Designing a nanobody against an MgtE intracellular domain-containing protein

The target is a magnesium transporter MgtE intracellular domain-containing protein from the Parcubacteria group, possibly a single domain of it. The site is formed mostly by helices and mixes hydrophobic and charged side chains.

Target sequence: MSKQILADLIKEKLGIADLSVEEQEKILLRLEEQILRRATLDILESLPAGEKAELEAIISASDDETIVRFLREKLGVNLDEVMTKTANEHLADLTNSD

Starting nanobody: QVQLVETGGGLVQAGGSLRLSCVASGGISSNYAMGWFRQAPGKERDFVAGIALSSGSTYYQDSVKGRFTISRDNAKNTVYLQMNSLKPEDTAVYYCKAKRSLFPGSGSSPAVWGRGTLVTVSS

Computed backbone of the complex, before any changes:
């Protein structure tokens, strides 16, 4: 997922376009960090212990390209899909009274 | 936002020991992994040792197993590399690295690097 797509989703769901550019940027940075942290924890929790251990070793030893490839090819994890799902869930939690 | 500062490098004779320290200004508990890499003159930066902060598991390049030990002190926000039985081929600039996210290209960098500390092992 591109940075702009996530930012656009946040702006749309939270309706912050009327705020100043500075206020929007602060909100976007904070929410992106929260969403990324939540998505990372969800991936780690979804993995069996053996696959989690493999991922931890790769994280410790590898660059981002290698980590992304390992997630996709060995674990079947698509970071863009996880990011999109997590962003929608997180934003719904912030605005949802269902 | 996290800044990493390495200390402890220097000149040491073969067979000697050094302990490198990496202090993380944002604390180490916010990272998923931290580690040490090194770059010798004319070579690419290579992995040395890593620690997964969620589990405490440690990982080592084969050439340093049994000689180097990575550890952490959460209270001091520091990761250490104890280097024993140093050899001339261990001569390099040693860099500390922190992984804060699995995701590249956000407002937070997925990896943060220190400035490095020079280790010189004379024969």
């Amino acid at each position: 997922m591109s940075k702009q797509i996530l930012a656009d989703l946040i702006k749309e769901k939270l309706g912050i376009a009327d705020l100043s550019v500075e206020e929007q940027e602060k909100i976007l940075l904070r929410l992106e960090e929260q969403i990324l942290r939540r998505a990372t924890l969800d991936i780690l929790e979804s993995l069996p212990a053996g696959e989690k251990a493999e991922l931890e070793a790769i994280i410790s030893a590898s660059d981002d390209e290698t980590i992304v490839r390992f997630l996709r090819e060995k674990l079947g994890v698509n970071l863009d899909e996880v990011m999109t799902k997590t962003a929608n869930e997180h934003l719904a939690d912030l605005t949802n009274s269902d | 936002q996290v800044q990493l500062v390495e200390t402890g490098g220097g000149l040491v004779q073969a067979g000697g020991s050094l302990r490198l320290s990496c202090v993380a200004s944002g604390g180490i508990s916010s990272n998923y992994a931290m580690g040490w890499f090194r770059q010798a003159p004319g070579k690419e930066r290579d992995f040395v040792a890593g620690i997964a902060l969620s589990s405490g598991s440690t990982y080592y390049q084969d050439s340093v197993k049994g000689r180097f030990t990575i550890s952490r002190d959460n209270a001091k926000n520091t990761v250490y590399l104890q280097m024993n039985s140093l050899k001339p081929e261990d001569t390099a600039v040693y860099y500390c690295k922190a992984k804060r996210s699995l995701f590249p290209g956000s407002g937070s960098s997925p990896a943060v690097w220190g400035r490095g500390t020079l280790v010189t092992v004379s024969s």

Residues are numbered sequentially along each chain, not by an antibody scheme. All structures and binding changes here are computed predictions, not experimental observations. Every mutation is in the nanobody, and each mutant is compared with the baseline, the best design so far. The starting nanobody has no reliable placement on the target.

The first mutant combines S55D in CDR2 with G105S in CDR3, neither position having known contacts. It ranks worse. Its placement is also uncertain, so no structural reason can be given.

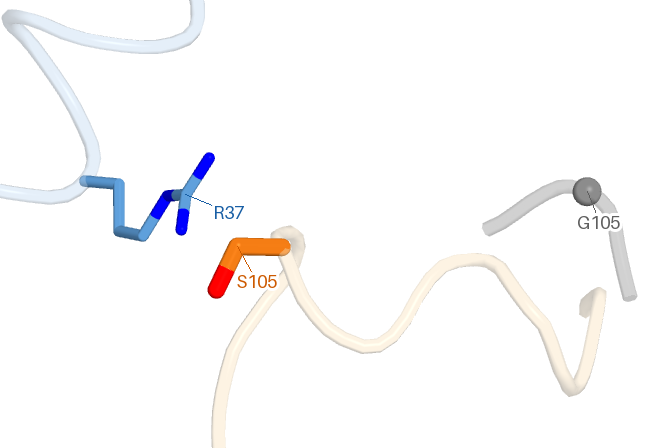
G105S near target R37, with the old binder laid onto the new pose; old side chains are gray, new ones orange and target residues blue. Throughout, dashed lines are the polar contacts of just the one model drawn; the text follows the consensus of the predictions, so the two can differ.

S55A and the CDR3 mutation L102V are tried on the same baseline. The predicted effect is negative. The model again cannot settle on a binding mode, and the starting sequence stays.

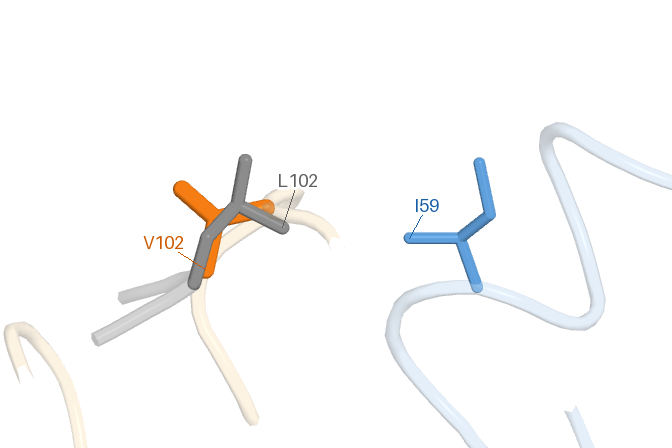
L102V near target I59, with the old binder laid onto the new pose.

S30D and Y32F in CDR1 come with P110S in CDR3, again without earlier contacts to compare. This mutant is superior by the score and becomes the baseline. A defined interface appears: F32 rests against target T40, L41 and L44, D30 grazes target R37, and S110 hydrogen-bonds to target D64. Phenylalanine plausibly suits that largely nonpolar patch, though the gain belongs to the three mutations together.

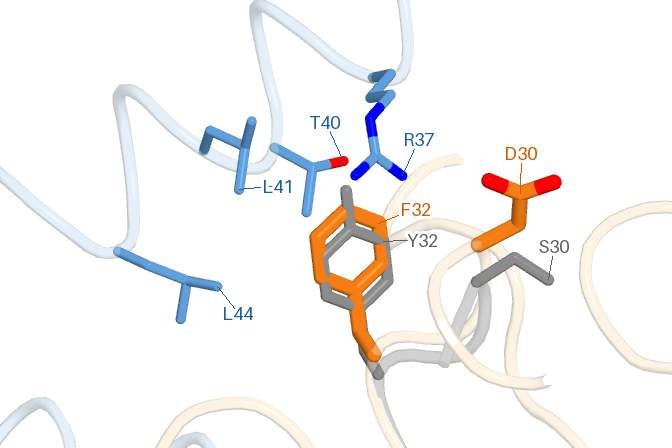
Y32F and S30D with target R37, T40, L41 and L44.

S55H replaces a serine that hydrogen-bonds to target E56. The modelled interaction gets weaker. Histidine leans on target K52 instead, and this contact apparently does not repay the lost bond.

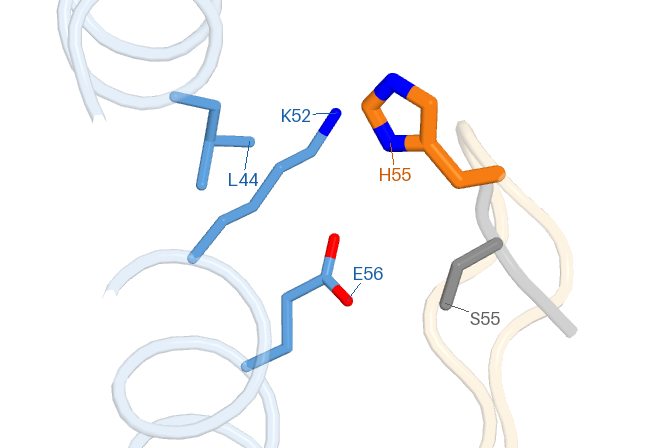
S55H with target L44, K52 and E56.

S29D changes a CDR1 residue with no lasting contact, while F103M changes a CDR3 residue lying against target L36, A39, I43, L79 and M83. The pair ranks far worse. The complex becomes uncertain, perhaps because flexible methionine cannot replace the broad ring, although S29D may contribute.

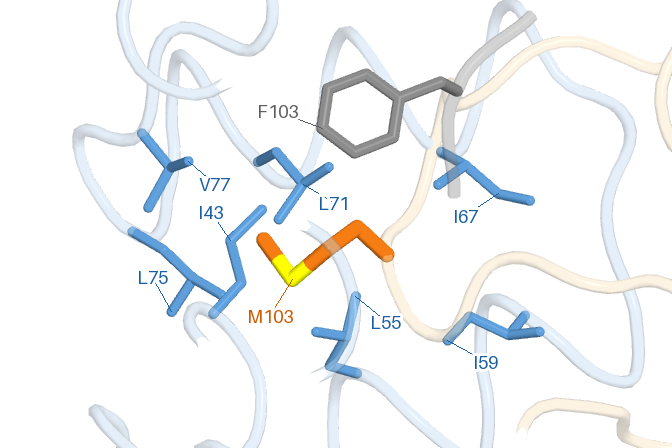
F103M laid onto the earlier pose, with target residues including I43, L55, I59 and L71.

S109R alters a CDR3 serine that has no stable partner on the target. It is predicted to be advantageous and is kept. The arginine has no stable partner in this model either, though a backbone hydrogen bond appears between nanobody D30 and target R37. The contacts do not explain the gain directly.

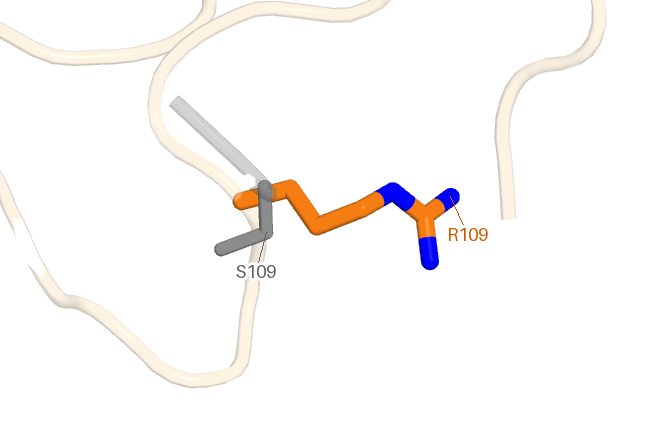
S109R, with no target residue close enough to be drawn.

Y59E replaces a CDR2 tyrosine resting on target E56 and A57, and S106E replaces a CDR3 serine that brushes target L36. The mutant ranks better, and both mutations carry forward. E59 retains the contact with target A57, while E106 holds none. Elsewhere, nanobody S101 settles against target L36 and the G105 backbone bonds to target D64, so the benefit may come from how CDR3 sits.

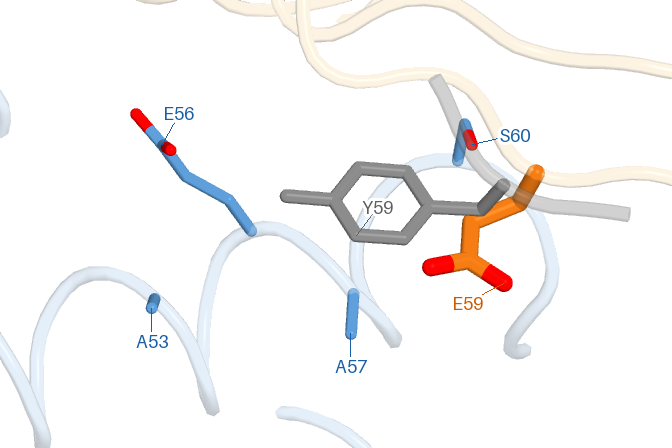
Y59E with target A53, E56, A57 and S60.

E59S and S101G shorten the residues touching target A57 and L36, respectively. The result is inferior by the score. S59 only skims target A57 and S60, and G101 skims target T40. Nanobody K97 gains a bond to the target S62 backbone, but the links from D30, G105 and R109 to target R37, D64 and K3, respectively, are lost, including the salt bridge at R37. Glycine may loosen CDR3, but its effect is not isolated.

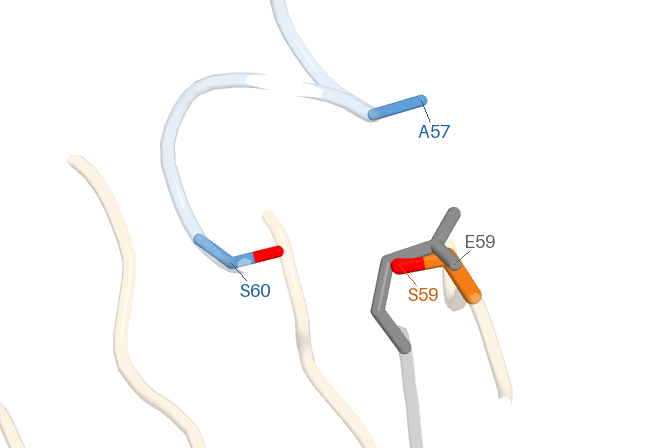
E59S with target A57 and S60.

G50T adds a side chain where a CDR2 glycine lightly touches target S60. The predicted effect is strongly negative. T50 hydrogen-bonds to that serine, and nanobody F37 and K97 also reach it, but framework F47 loses its contact there. The threonine probably crowds a close fit, outweighing the new bonds.

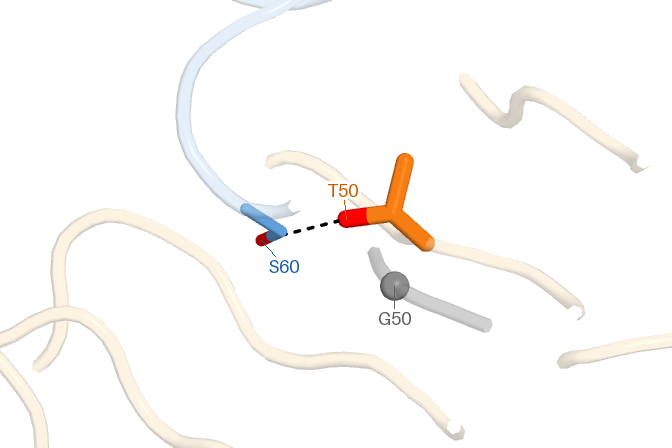
G50T with target S60.

F103T removes the ring that lies against target L36, A39, L79 and M83. The modelled interaction gets much weaker. No dependable placement remains, probably because a small polar residue leaves this hydrophobic pocket unfilled.

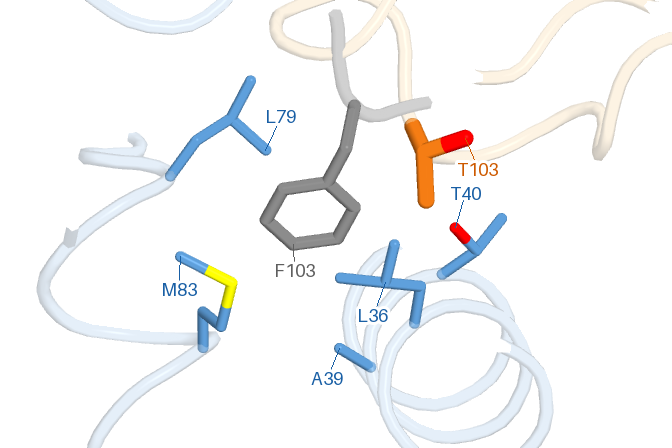
F103T laid onto the earlier pose, with target L36, A39, T40, L79 and M83.

F32Y, S54N and P104E come together. In the baseline, F32 contacts target T40, L44 and I59, S54 in CDR2 hydrogen-bonds to target E56, and P104 in CDR3 sits on target D64 and V68. The mutant ranks far worse and has no clear binding mode. Glutamate beside target D64 could be repelled, but any of the three mutations may be responsible.

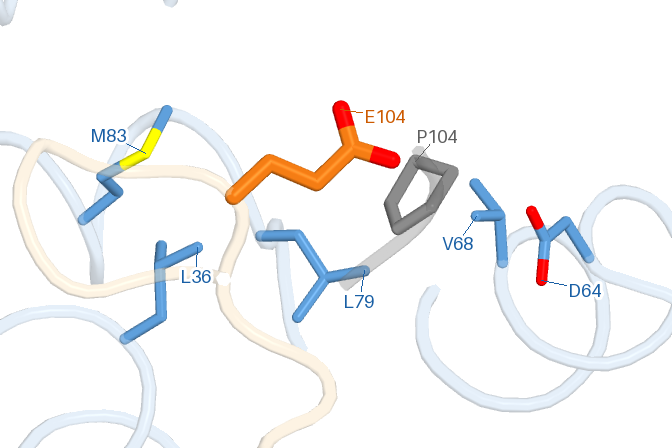
P104E laid onto the earlier pose, with target L36, D64, V68, L79 and M83.

F32Y alone adds a hydroxyl to the ring touching target T40, L44 and I59. It is predicted to be damaging, though less so than the triple mutant. Tyrosine leaves the patch and only grazes target R37, and nanobody R109 loses target K3. The hydroxyl is probably costly to bury, which also fits the earlier gain that included Y32F.

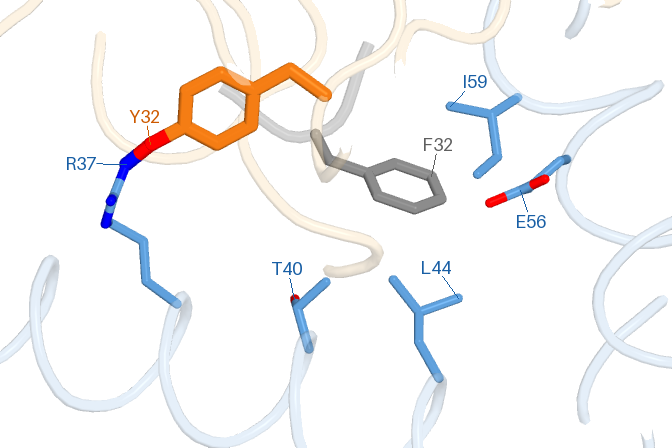
F32Y with target R37, T40, L44, E56 and I59.

F32L changes the same ring and is paired with L102R. L102 nestles among target T40, I43, L55 and I59, with a backbone hydrogen bond to T40. This mutant is far inferior by the score. Its position on the target is unresolved; a charge in a hydrophobic pocket is a likely cause, though the loss of the ring at 32 may add to it.

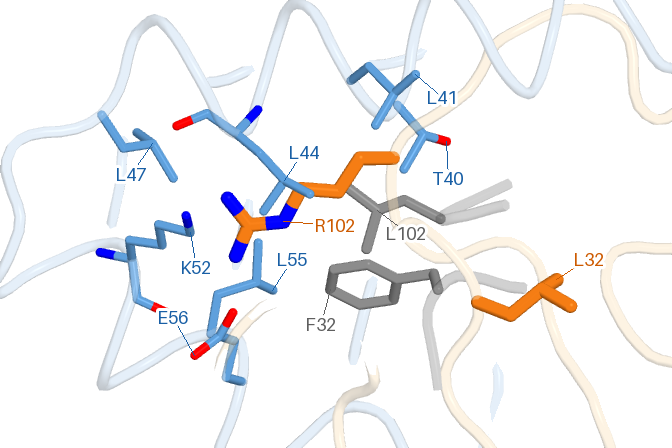
L102R and F32L laid onto the earlier pose, with target residues including T40, L44, L55 and E56.

L102F puts a larger hydrophobic residue into that pocket of target T40, I43, L55 and I59. It ranks far worse. The ring additionally reaches target L44, L71 and L79, and nanobody F103 and K97 gain contacts, but the backbone bond to target T40 is gone. The extra bulk may displace the loop, so wider contact need not mean a better fit.

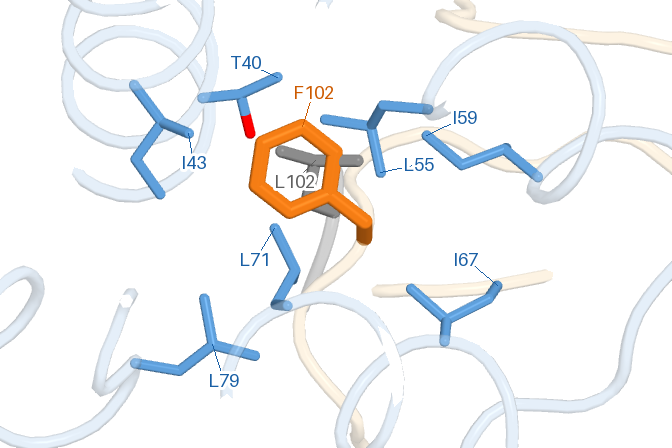
L102F with target residues including T40, I43, L55, I59 and L71.

F103N places an amide where the ring meets target L36, A39, L79 and M83. It is predicted to be severely damaging. The model can no longer place the nanobody reliably. Together with the threonine and methionine mutants, this suggests that the pocket needs both bulk and hydrophobicity.

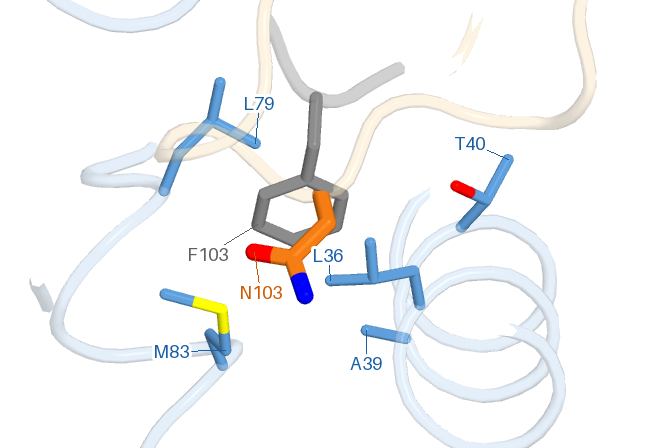
F103N laid onto the earlier pose, with target L36, A39, T40, L79 and M83.

R100N replaces the CDR3 arginine that forms a salt bridge with target E33. The modelled interaction weakens greatly. The binding mode becomes uncertain, probably because asparagine lacks the charge and reach to hold this edge of the interface.

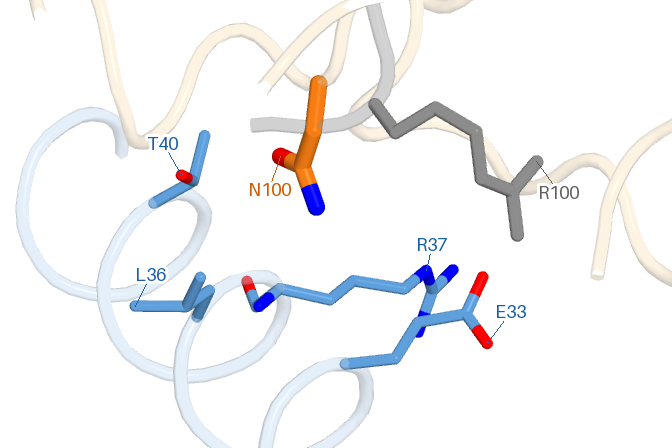
R100N laid onto the earlier pose, with target E33, L36, R37 and T40.

L53F and S57G both lie in CDR2, where L53 has no persistent contact and S57 just brushes target E56. The predicted effect is positive, and both are kept. Neither new residue holds a contact, but nanobody A33 now meets target I59, and S54 and S110 hydrogen-bond to target K52 and D64, respectively. A small adjustment of the loop could explain this indirect gain.

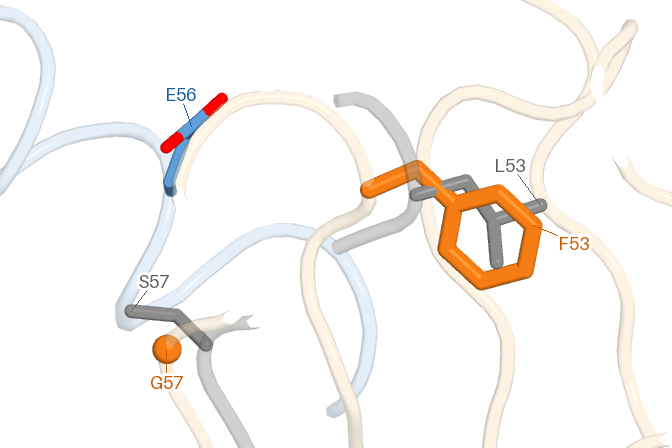
S57G and L53F with target E56.

That mutant is the best design overall. It carries S30D, Y32F, L53F, S57G, Y59E, S106E, S109R and P110S, ranks far better than the start, and has a confidently predicted interface.

Final nanobody: QVQLVETGGGLVQAGGSLRLSCVASGGISDNFAMGWFRQAPGKERDFVAGIAFSSGGTEYQDSVKGRFTISRDNAKNTVYLQMNSLKPEDTAVYYCKAKRSLFPGEGSRSAVWGRGTLVTVSS

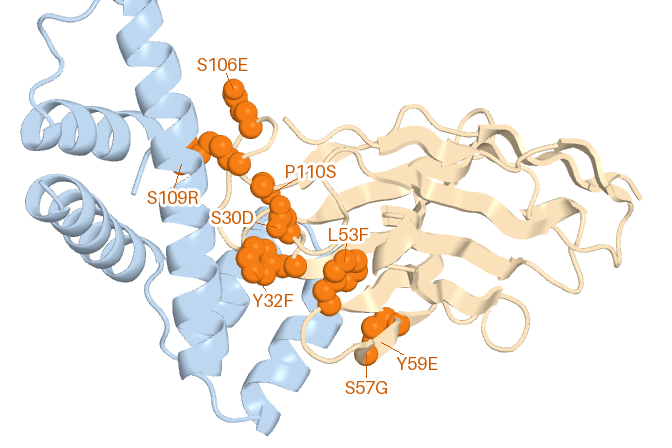
The final complex, with the target pale blue, the nanobody pale orange and side chains that differ from the start as orange spheres.

The predictions favor a closely fitted hydrophobic core. Nanobody position 103 prefers phenylalanine against target L36, A39, L79 and M83. Position 102 prefers leucine among target T40, I43, L55 and I59, with its backbone bonded to T40. Position 32 prefers phenylalanine over tyrosine against target T40, L41 and L44.

Around the core, the predictions favor complementary charges and small hydrogen-bonding residues. Nanobody R100 pairs with target E33, and S55 bonds to target E56. The final model also has salt bridges from nanobody D30, K99 and R109 to target R37, D64 and E32, respectively, though these bridges are not tested individually. Glycine at 50 appears to leave room for framework F47 to meet target S60.

The predictions argue against polar or charged side chains in the core, extra bulk at 50, 55 or 102, and loss of the arginine at 100. Added contacts alone are a poor guide, since both G50T and L102F gain some and rank far worse.